Student: What chemical problem does this site on bacterial methenyltetrahydrofolate cyclohydrolase pose for an antibody?

Tutor: It has an aspartate-rich loop with lysines and arginine nearby, so a binder must accommodate both charges at close range. Every structure and binding outcome we discuss is computed, with none measured.

Student: The target sequence is: MTGRHVLSKFGQEIAETVAQIKSNGKRAPHLAAILVGNDGPSQNYVAMKARDCDEVGFNSTVIRMKETISEEKLLDKIAELNADDDIDGFIVQLPLPTHMDENKVILAIDPKKDMDGFCPENVGK

The starting antibody Fv, numbered sequentially along each chain, is: VH: EVKLVESGGGLVKPGGSLKLSCAASGFTSDDYGMSWVRQTADKRLEWVASISRLGFVNYSGSVKGRFTISRDIARNILYLQMSSLRSEDTAMYYCARGDDSGHYLAYWGQGTLVTVSA VL: DVVVTQTPLSLPVSLGDQASISCRSSQSLLDYIPNDRLEWYLQKPGQSPKLLIYKVSNRFSGVPDRFSGSGSGTDFTLKISRVEAEDLGVYYCFQKLGVQRTFGGGTKLEIK

The predicted pose of the binder on its target:
């Protein structure tokens, strides 16, 4: 009943889709995670997601930003990832520093690149 | 084979409008990022606008608010709607397509000339 | 915006020479994908620009191995180990930090 169990099942379906994409000569999907600051549980979660990506054959990138970065700079990075064709989906790892509005940040993520909306059929497109 | 053919350039007065087209063949236009890049008479290159595979658009500061990039997926055409044209917009306009990853300009058309003059 | 400055603006060479072209960025181009933010283009006379190098050092398909790119951060170099007549033209570096994109001013490679 942990998120790890659910991700393993999803990971199996995604790995099969990635294998099909690679056999068709297409590139593997690329997922990113933005991590702001040095929160230990957040670093552990992001490391687990990177391992899950590796297991299913996805490319993954962790974007680390200083805790003192402004909300504007974080929003600029999100806009960059929304427009980056090399990035198929991404998350902004919570919690954020207290000077940032988490709802505003989450709403800035393009729904087409929200990792929760990511599905195997879209990867095969 | 990948082919890009720009059209719609011409002579226009300052403040006028033009719509450029880029007819694409050899690929489906929503599978790749696409861009407009212009070259002035002094041979300087300037990125103008891009549209990502998923339709996210970005503009250079010099054209933001005046130009609109768009595409017709069914006809496989990329557009650049230009408004409030200035003499500084005089250039050869190229259409370019990204590579398989969609993020560098692997294929270019031959260009269409836009001249903005009173 | 990020500014990239190329030197030299004109590079006269003899055929067979080594050529070296510099591109300097006003900001570091290191980002979340290492070396992903700088490219090199060549425009031969009468032609459209063509991609030569992506991700600082990767040759695009069909580009001869006499072309090599290097650099990191703010300083980047394109080298041609033995210039041939087909290499003549204007070389541009191109930066992609953030959502803005900027070409350098160009370096004309020409015969002495």
């Amino acid at each position: 009943m942990t998120g790890r169990h659910v991700l393993s099942k999803f990971g199996q379906e995604i790995a099969e889709t990635v294998a099909q994409i690679k056999s068709n000569g297409k590139r593997a999907p690329h997922l990113a995670a933005i991590l702001v600051g040095n929160d230990g549980p957040s670093q552990n979660y992001v490391a687990m997601k990177a391992r899950d990506c590796d297991e299913v054959g996805f490319n993954s990138t962790v974007i680390r930003m200083k805790e003192t970065i402004s909300e504007e700079k974080l929003l600029d990075k999100i806009a960059e990832l929304n427009a980056d064709d090399d990035i198929d989906g991404f998350i902004v790892q919570l919690p954020l520093p207290t000077h940032m509005d988490e709802n505003k940040v989450i709403l800035a993520i393009d729904p087409k690149k929200d990792m929760d909306g990511f599905c195997p059929e879209n990867v095969g497109k | 084979e990948v082919k890009l053919v720009e059209s719609g350039g011409g002579l226009v007065k300052p403040g006028g409008s033009l719509k450029l087209s880029c007819a694409a063949s050899g690929f489906t236009s929503d599978d790749y990022g696409m861009s407009w890049v212009r070259q002035t008479a002094d041979k300087r290159l300037e990125w103008v606008a891009s549209i990502s595979r998923l339709g996210f658009v970005n503009y250079s500061g010099s054209v933001k608010g005046r130009f609109t990039i768009s595409r017709d997926i069914a006809r496989n055409i990329l557009y650049l709607q230009m408004s409030s044209l200035r003499s500084e917009d005089t250039a050869m306009y190229y259409c370019a397509r990204g590579d398989d990853s969609g993020h560098y300009l692997a294929y270019w058309g031959q260009g269409t000339l836009v001249t903005v003059s009173a | 915006d990020v500014v990239v400055t190329q030197t030299p603006l004109s590079l006269p060479v003899s055929l067979g020479d080594q050529a070296s072209i510099s591109c300097r960025s006003s900001q570091s181009l290191l980002d979340y994908i290492p070396n992903d933010r700088l490219e090199w283009y060549l425009q031969k006379p009468g032609q459209s620009p063509k991609l030569l190098i992506y991700k600082v050092s990767n040759r695009f398909s069909g580009v001869p191995d006499r072309f090599s790119g290097s650099g990191s951060g703010t300083d980047f170099t394109l080298k041609i180990s033995r210039v041939e007549a087909e290499d003549l033209g204007v070389y541009y570096c191109f930066q992609k930090l953030g959502v803005q994109r900027t070409f350098g001013g160009g370096t004309k490679l020409e015969i002495k």

What happens with heavy-chain R53N and S101D?

Tutor: Predicted affinity falls sharply. Heavy-chain R53, in CDR-H2, forms a salt bridge with target D88 and packs and hydrogen-bonds against D85, despite the like charge of target R27 nearby. Heavy-chain S101, in CDR-H3, only grazes the site. The mutant has no reliable pose, plausibly because it removes a positive charge and adds a negative one beside aspartates.

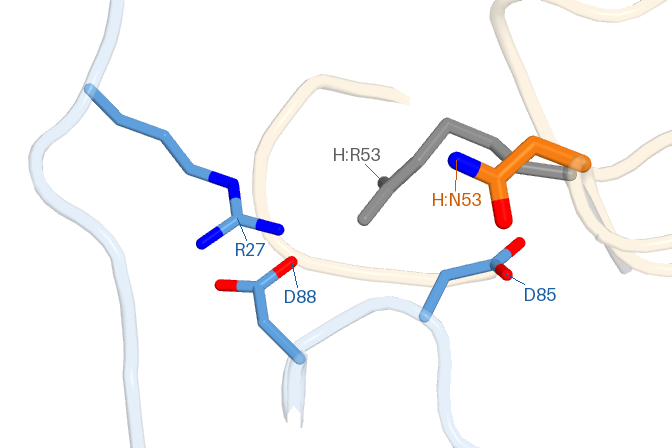
Heavy-chain R53N overlaid on the earlier pose near target R27, D85 and D88, with the old side chain gray, the new one orange and target residues blue. These views use one predicted model apiece and draw its polar contacts as dashes; some don't hold up in repeat predictions, and the text doesn't count them.

Student: What about heavy-chain R53S with N58Y?

Tutor: That is a far poorer predicted binder, with no dependable placement. Serine cannot replace arginine's charge or reach toward target D88. Heavy-chain N58 only brushes target A83, though tyrosine's bulk there could also matter.

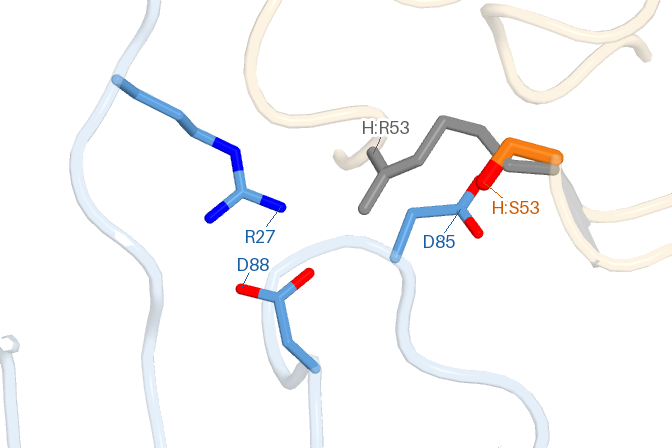
Heavy-chain R53S overlaid on the earlier pose near target R27, D85 and D88.

Student: And heavy-chain R53L with L54V?

Tutor: The pair is predicted to be very damaging, leaving the pose uncertain. Leucine offers the aspartates no polar partner, while valine shortens the side chain that rests against target K112 and K113.

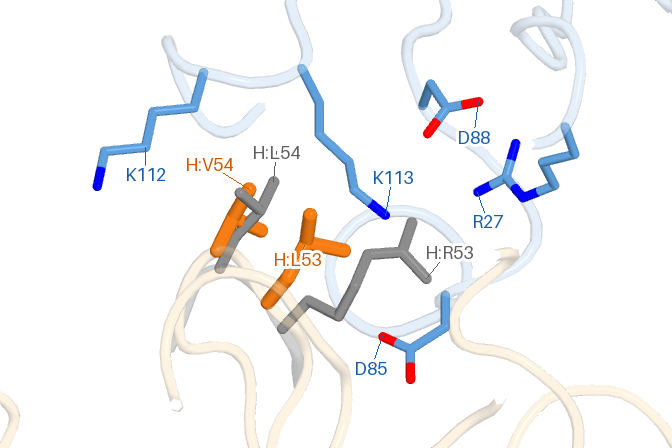
Heavy-chain R53L and L54V with target R27, D85, D88, K112 and K113.

Student: How do heavy-chain H103N and light-chain Y32L fare?

Tutor: They give a predicted loss. Light-chain Y32, in CDR-L1, lies against target T61, I63, K77 and L81 and hydrogen-bonds to D84, which leucine's side chain cannot do. Heavy-chain H103 scarcely meets target D86. Without a reliable mutant pose, neither mutation can be singled out.

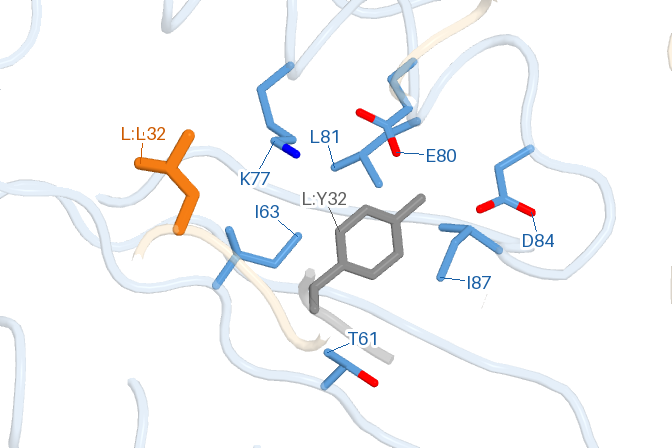
Light-chain Y32L overlaid on the earlier pose near target T61, I63, K77, L81 and D84.

Student: Suppose we combine heavy-chain L54F and light-chain D31Y.

Tutor: The modelled interface deteriorates severely, and no convincing pose emerges. Light-chain D31 gives up its salt bridge to target K77, although it also stops placing a negative charge near E80. At heavy-chain position 54, a rigid ring may fit the target's lysines less well than leucine.

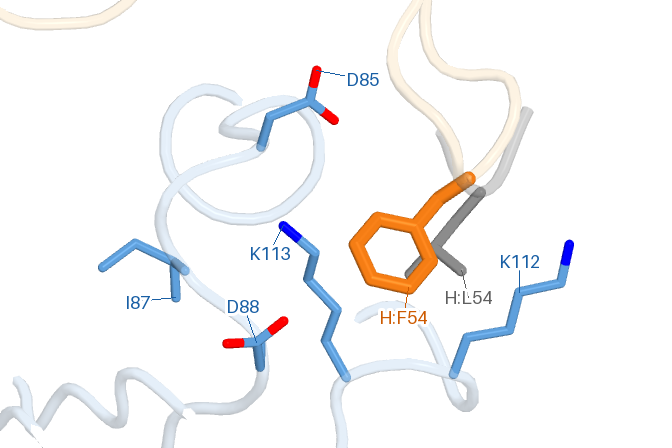
Heavy-chain L54F with target D85, D88, K112 and K113.

Student: What do heavy-chain F56Y and light-chain V99L do?

Tutor: Predicted affinity rises greatly, making this the best design so far. Heavy-chain Y56 keeps phenylalanine's packing on target N82 and A83 and adds packing and a hydrogen bond to D110. Light-chain L99, in CDR-L3, rests on target E80 as valine does, and light-chain R37 gains a salt bridge to D86. The new hydroxyl is an appealing explanation, but the mutations share the credit, and both carry forward.

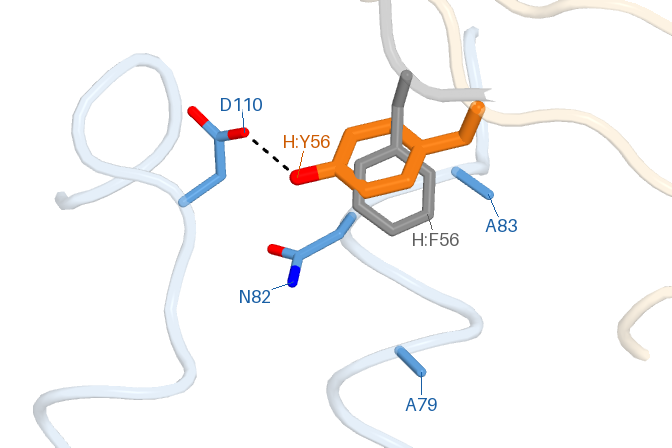
Heavy-chain F56Y with target N82, A83 and D110.

Student: From there, what about heavy-chain S101N and light-chain G98S?

Tutor: They are predicted to be tolerated, without a gain, so neither is kept. Heavy-chain S101 now packs against target R27 with a backbone hydrogen bond, whereas asparagine makes only glancing contact. Light-chain position 98 skims target E80 either way. Light-chain R37 loses its bridge to D86, apparently at little net cost.

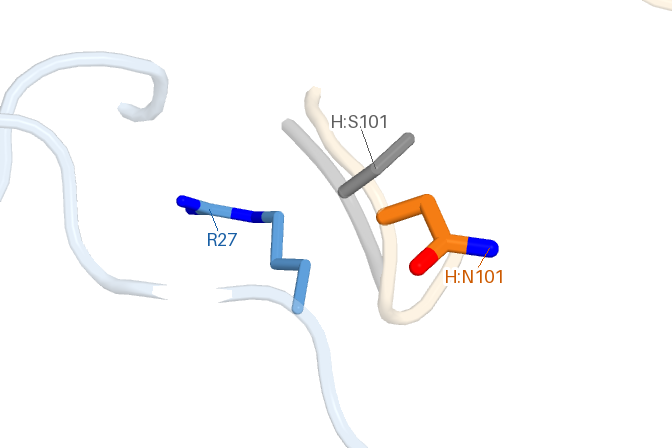
Heavy-chain S101N with target R27.

Student: And heavy-chain R53P with light-chain L99A?

Tutor: That brings a large predicted loss and no trustworthy pose. Proline removes the charge facing target D88 and has no backbone NH, which could disturb hydrogen bonding to D85. Alanine also offers less surface to target E80.

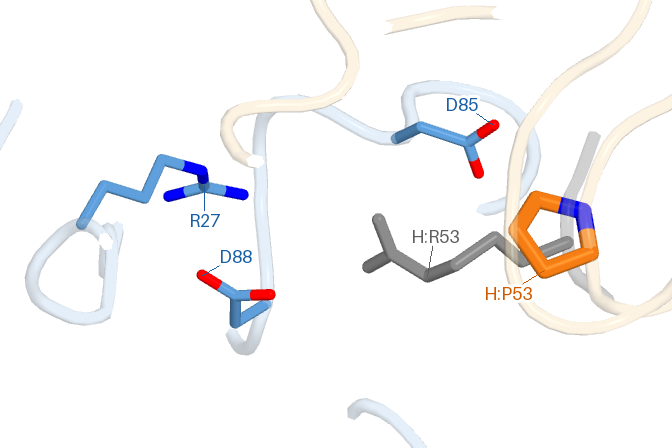
Heavy-chain R53P overlaid on the earlier pose near target R27, D85 and D88.

Student: How about heavy-chain S52L and H103S?

Tutor: The mutant is a much poorer predicted binder. Heavy-chain S52 sits against target A83, while leucine extends to D84 and D85, and the pose shifts. At heavy-chain position 103, serine loses histidine's packing on target D86. New contacts appear, including hydrogen bonds involving target K112 and A83, but heavy-chain Y56 leaves D110 and light-chain R37 loses its D86 bridge. Leucine may be too bulky and oily beside these aspartates.

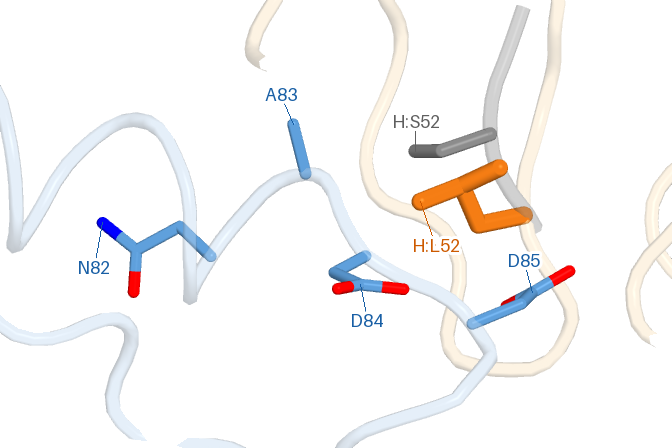
Heavy-chain S52L with target A83, D84 and D85.

Student: What follows from heavy-chain Y56H and light-chain R37H?

Tutor: Predicted affinity is about level, and the best design so far stands. Heavy-chain H56 preserves the packing on target N82, A83 and D110 and the hydrogen bond to D110, suggesting that another polar ring can serve. Light-chain H37 loses arginine's salt bridges to target D84 and D86. The contacts do not explain why that costs so little.

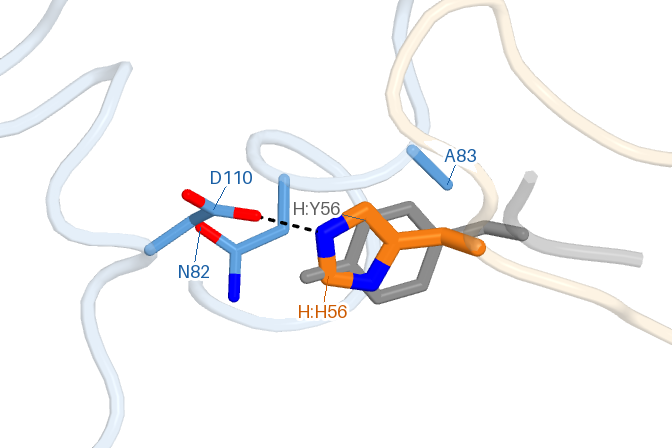
Heavy-chain Y56H with target N82, A83 and D110.

Student: What if we make heavy-chain R53D and S101E?

Tutor: Predicted affinity drops steeply, and the pose is unresolved. Aspartate would face target D85 and D88 with their own charge, so repulsion is a likely cause. Glutamate replaces serine beside target R27, but any attraction there fails to compensate.

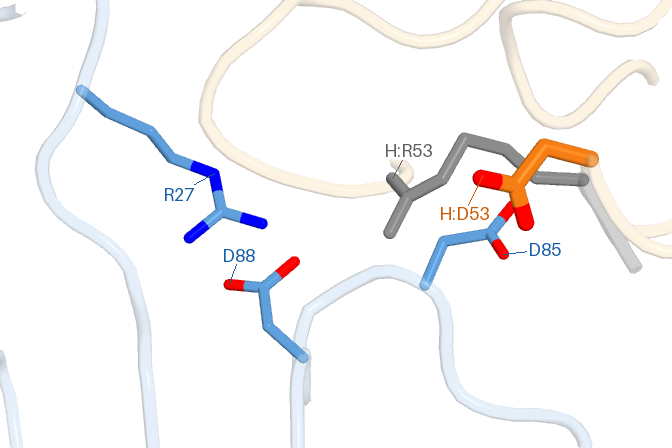
Heavy-chain R53D overlaid on the earlier pose near target R27, D85 and D88.

Student: And heavy-chain Y56F with D100G?

Tutor: The modelled interface deteriorates. Phenylalanine still packs on target N82, A83 and D110 but cannot make the hydrogen bond. Glycine loses heavy-chain D100's faint contact with target K26 and R27 and may loosen CDR-H3. This fits a useful role for the hydroxyl without isolating it.

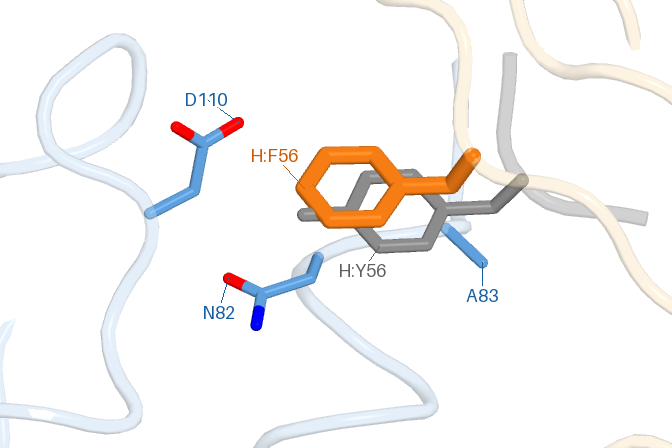
Heavy-chain Y56F with target N82, A83 and D110.

Student: What about heavy-chain Y56F with light-chain R37L?

Tutor: Together they are predicted to be highly damaging, with no credible pose. The hydroxyl that meets target D110 goes, and a hydrocarbon replaces the arginine facing D84 and D86. Since histidine is tolerated at light-chain position 37 in another pairing, lost polarity may matter more than lost charge.

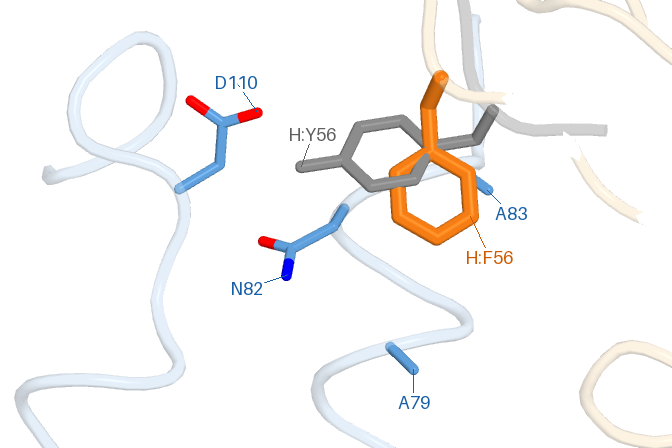
Heavy-chain Y56F with target N82, A83 and D110.

Student: How do heavy-chain D100E and S101Y compare?

Tutor: Predicted binding hardly changes, so they are not carried forward. Glutamate, like aspartate, only grazes target R27. Tyrosine replaces serine's backbone hydrogen bond to R27 with one to the backbone of target G25, and packs on K26 and R27. Heavy-chain H103 gains a hydrogen bond to the backbone of target D85, while light-chain R37 loses its D86 bridge. These exchanges seem to balance.

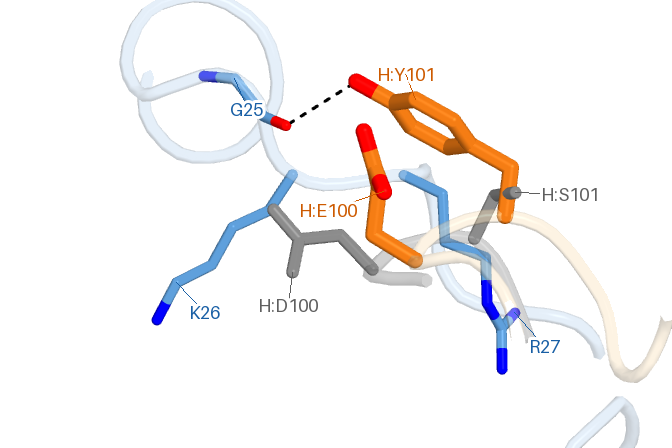
Heavy-chain S101Y and D100E with target G25, K26 and R27.

Student: And light-chain Y32L with R37Y?

Tutor: The pair is predicted to be neutral, leaving the best design so far in place. Leucine packs on target K77, giving up tyrosine's contacts with T61, I63, L81 and D84. Light-chain Y37 replaces arginine's salt bridges with a hydrogen bond to D84, and light-chain K55 picks up a bridge to D86. Both aspartates keep partners, which may explain the tolerance.

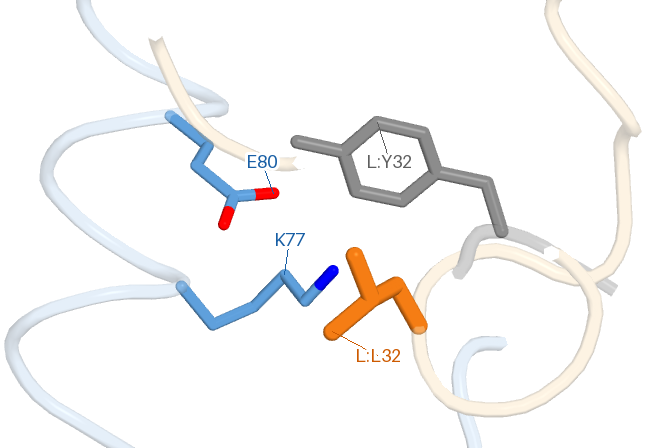
Light-chain Y32L near target K77 and E80, with the old binder overlaid on the new pose.

Student: What do heavy-chain S101L and light-chain K96R do?

Tutor: They are predicted to be advantageous, and both are kept. Heavy-chain L101 trades serine's backbone hydrogen bond to target R27 for broader packing across G25, K26 and R27. Light-chain K96 has no steady contact, but arginine forms a salt bridge with target D86, plausibly through its longer reach. Heavy-chain D100 gains packing on K26 and a backbone hydrogen bond with R27, and light-chain P34 meets target H30, while heavy-chain H103 loses its packing on D86. Either mutation, or both, could account for the gain.

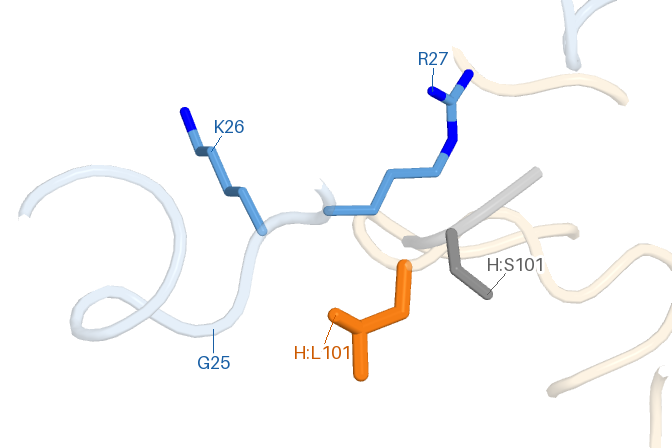
Heavy-chain S101L with target G25, K26 and R27.

Student: Which design is best overall?

Tutor: This last mutant, carrying heavy-chain F56Y and S101L and light-chain K96R and V99L. It is a far better predicted binder than the start, with a confidently modelled interface.

Its sequence is: VH: EVKLVESGGGLVKPGGSLKLSCAASGFTSDDYGMSWVRQTADKRLEWVASISRLGYVNYSGSVKGRFTISRDIARNILYLQMSSLRSEDTAMYYCARGDDLGHYLAYWGQGTLVTVSA VL: DVVVTQTPLSLPVSLGDQASISCRSSQSLLDYIPNDRLEWYLQKPGQSPKLLIYKVSNRFSGVPDRFSGSGSGTDFTLKISRVEAEDLGVYYCFQRLGLQRTFGGGTKLEIK

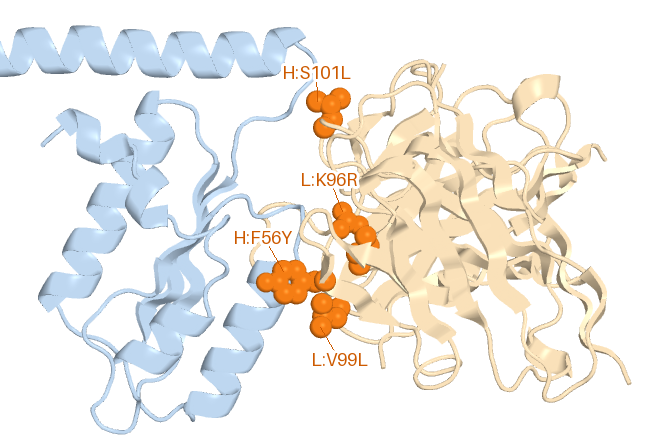
The final complex, with the target pale blue, the binder pale orange and side chains that differ from the start as orange spheres.

Student: So what does this target want from a binder?

Tutor: The predictions favor positive or hydrogen-bonding partners for its aspartates, with packing around them. Keep arginine at heavy-chain position 53, against target D85. Every mutant replacing it is a much poorer predicted binder, although each has a second mutation and the final model lacks the D88 salt bridge. Heavy-chain position 56 favors a ring that hydrogen-bonds to target D110, either tyrosine or histidine. Light-chain R37 and R96 meet target D84 and D86, with histidine or tyrosine tolerated at 37 in the pairings seen.

For packing, the favored design places heavy-chain L54 against target K112 and K113, heavy-chain L101 along G25 to R27, and light-chain L99 on E80. Light-chain Y32 covers target I63, L81 and I87, though it is replaceable in one pairing.

As far as paired mutations can show, the predictions argue against acidic side chains facing the aspartate loop, bulk at heavy-chain position 52, and purely nonpolar replacements for the side chains that partner the target's carboxylates.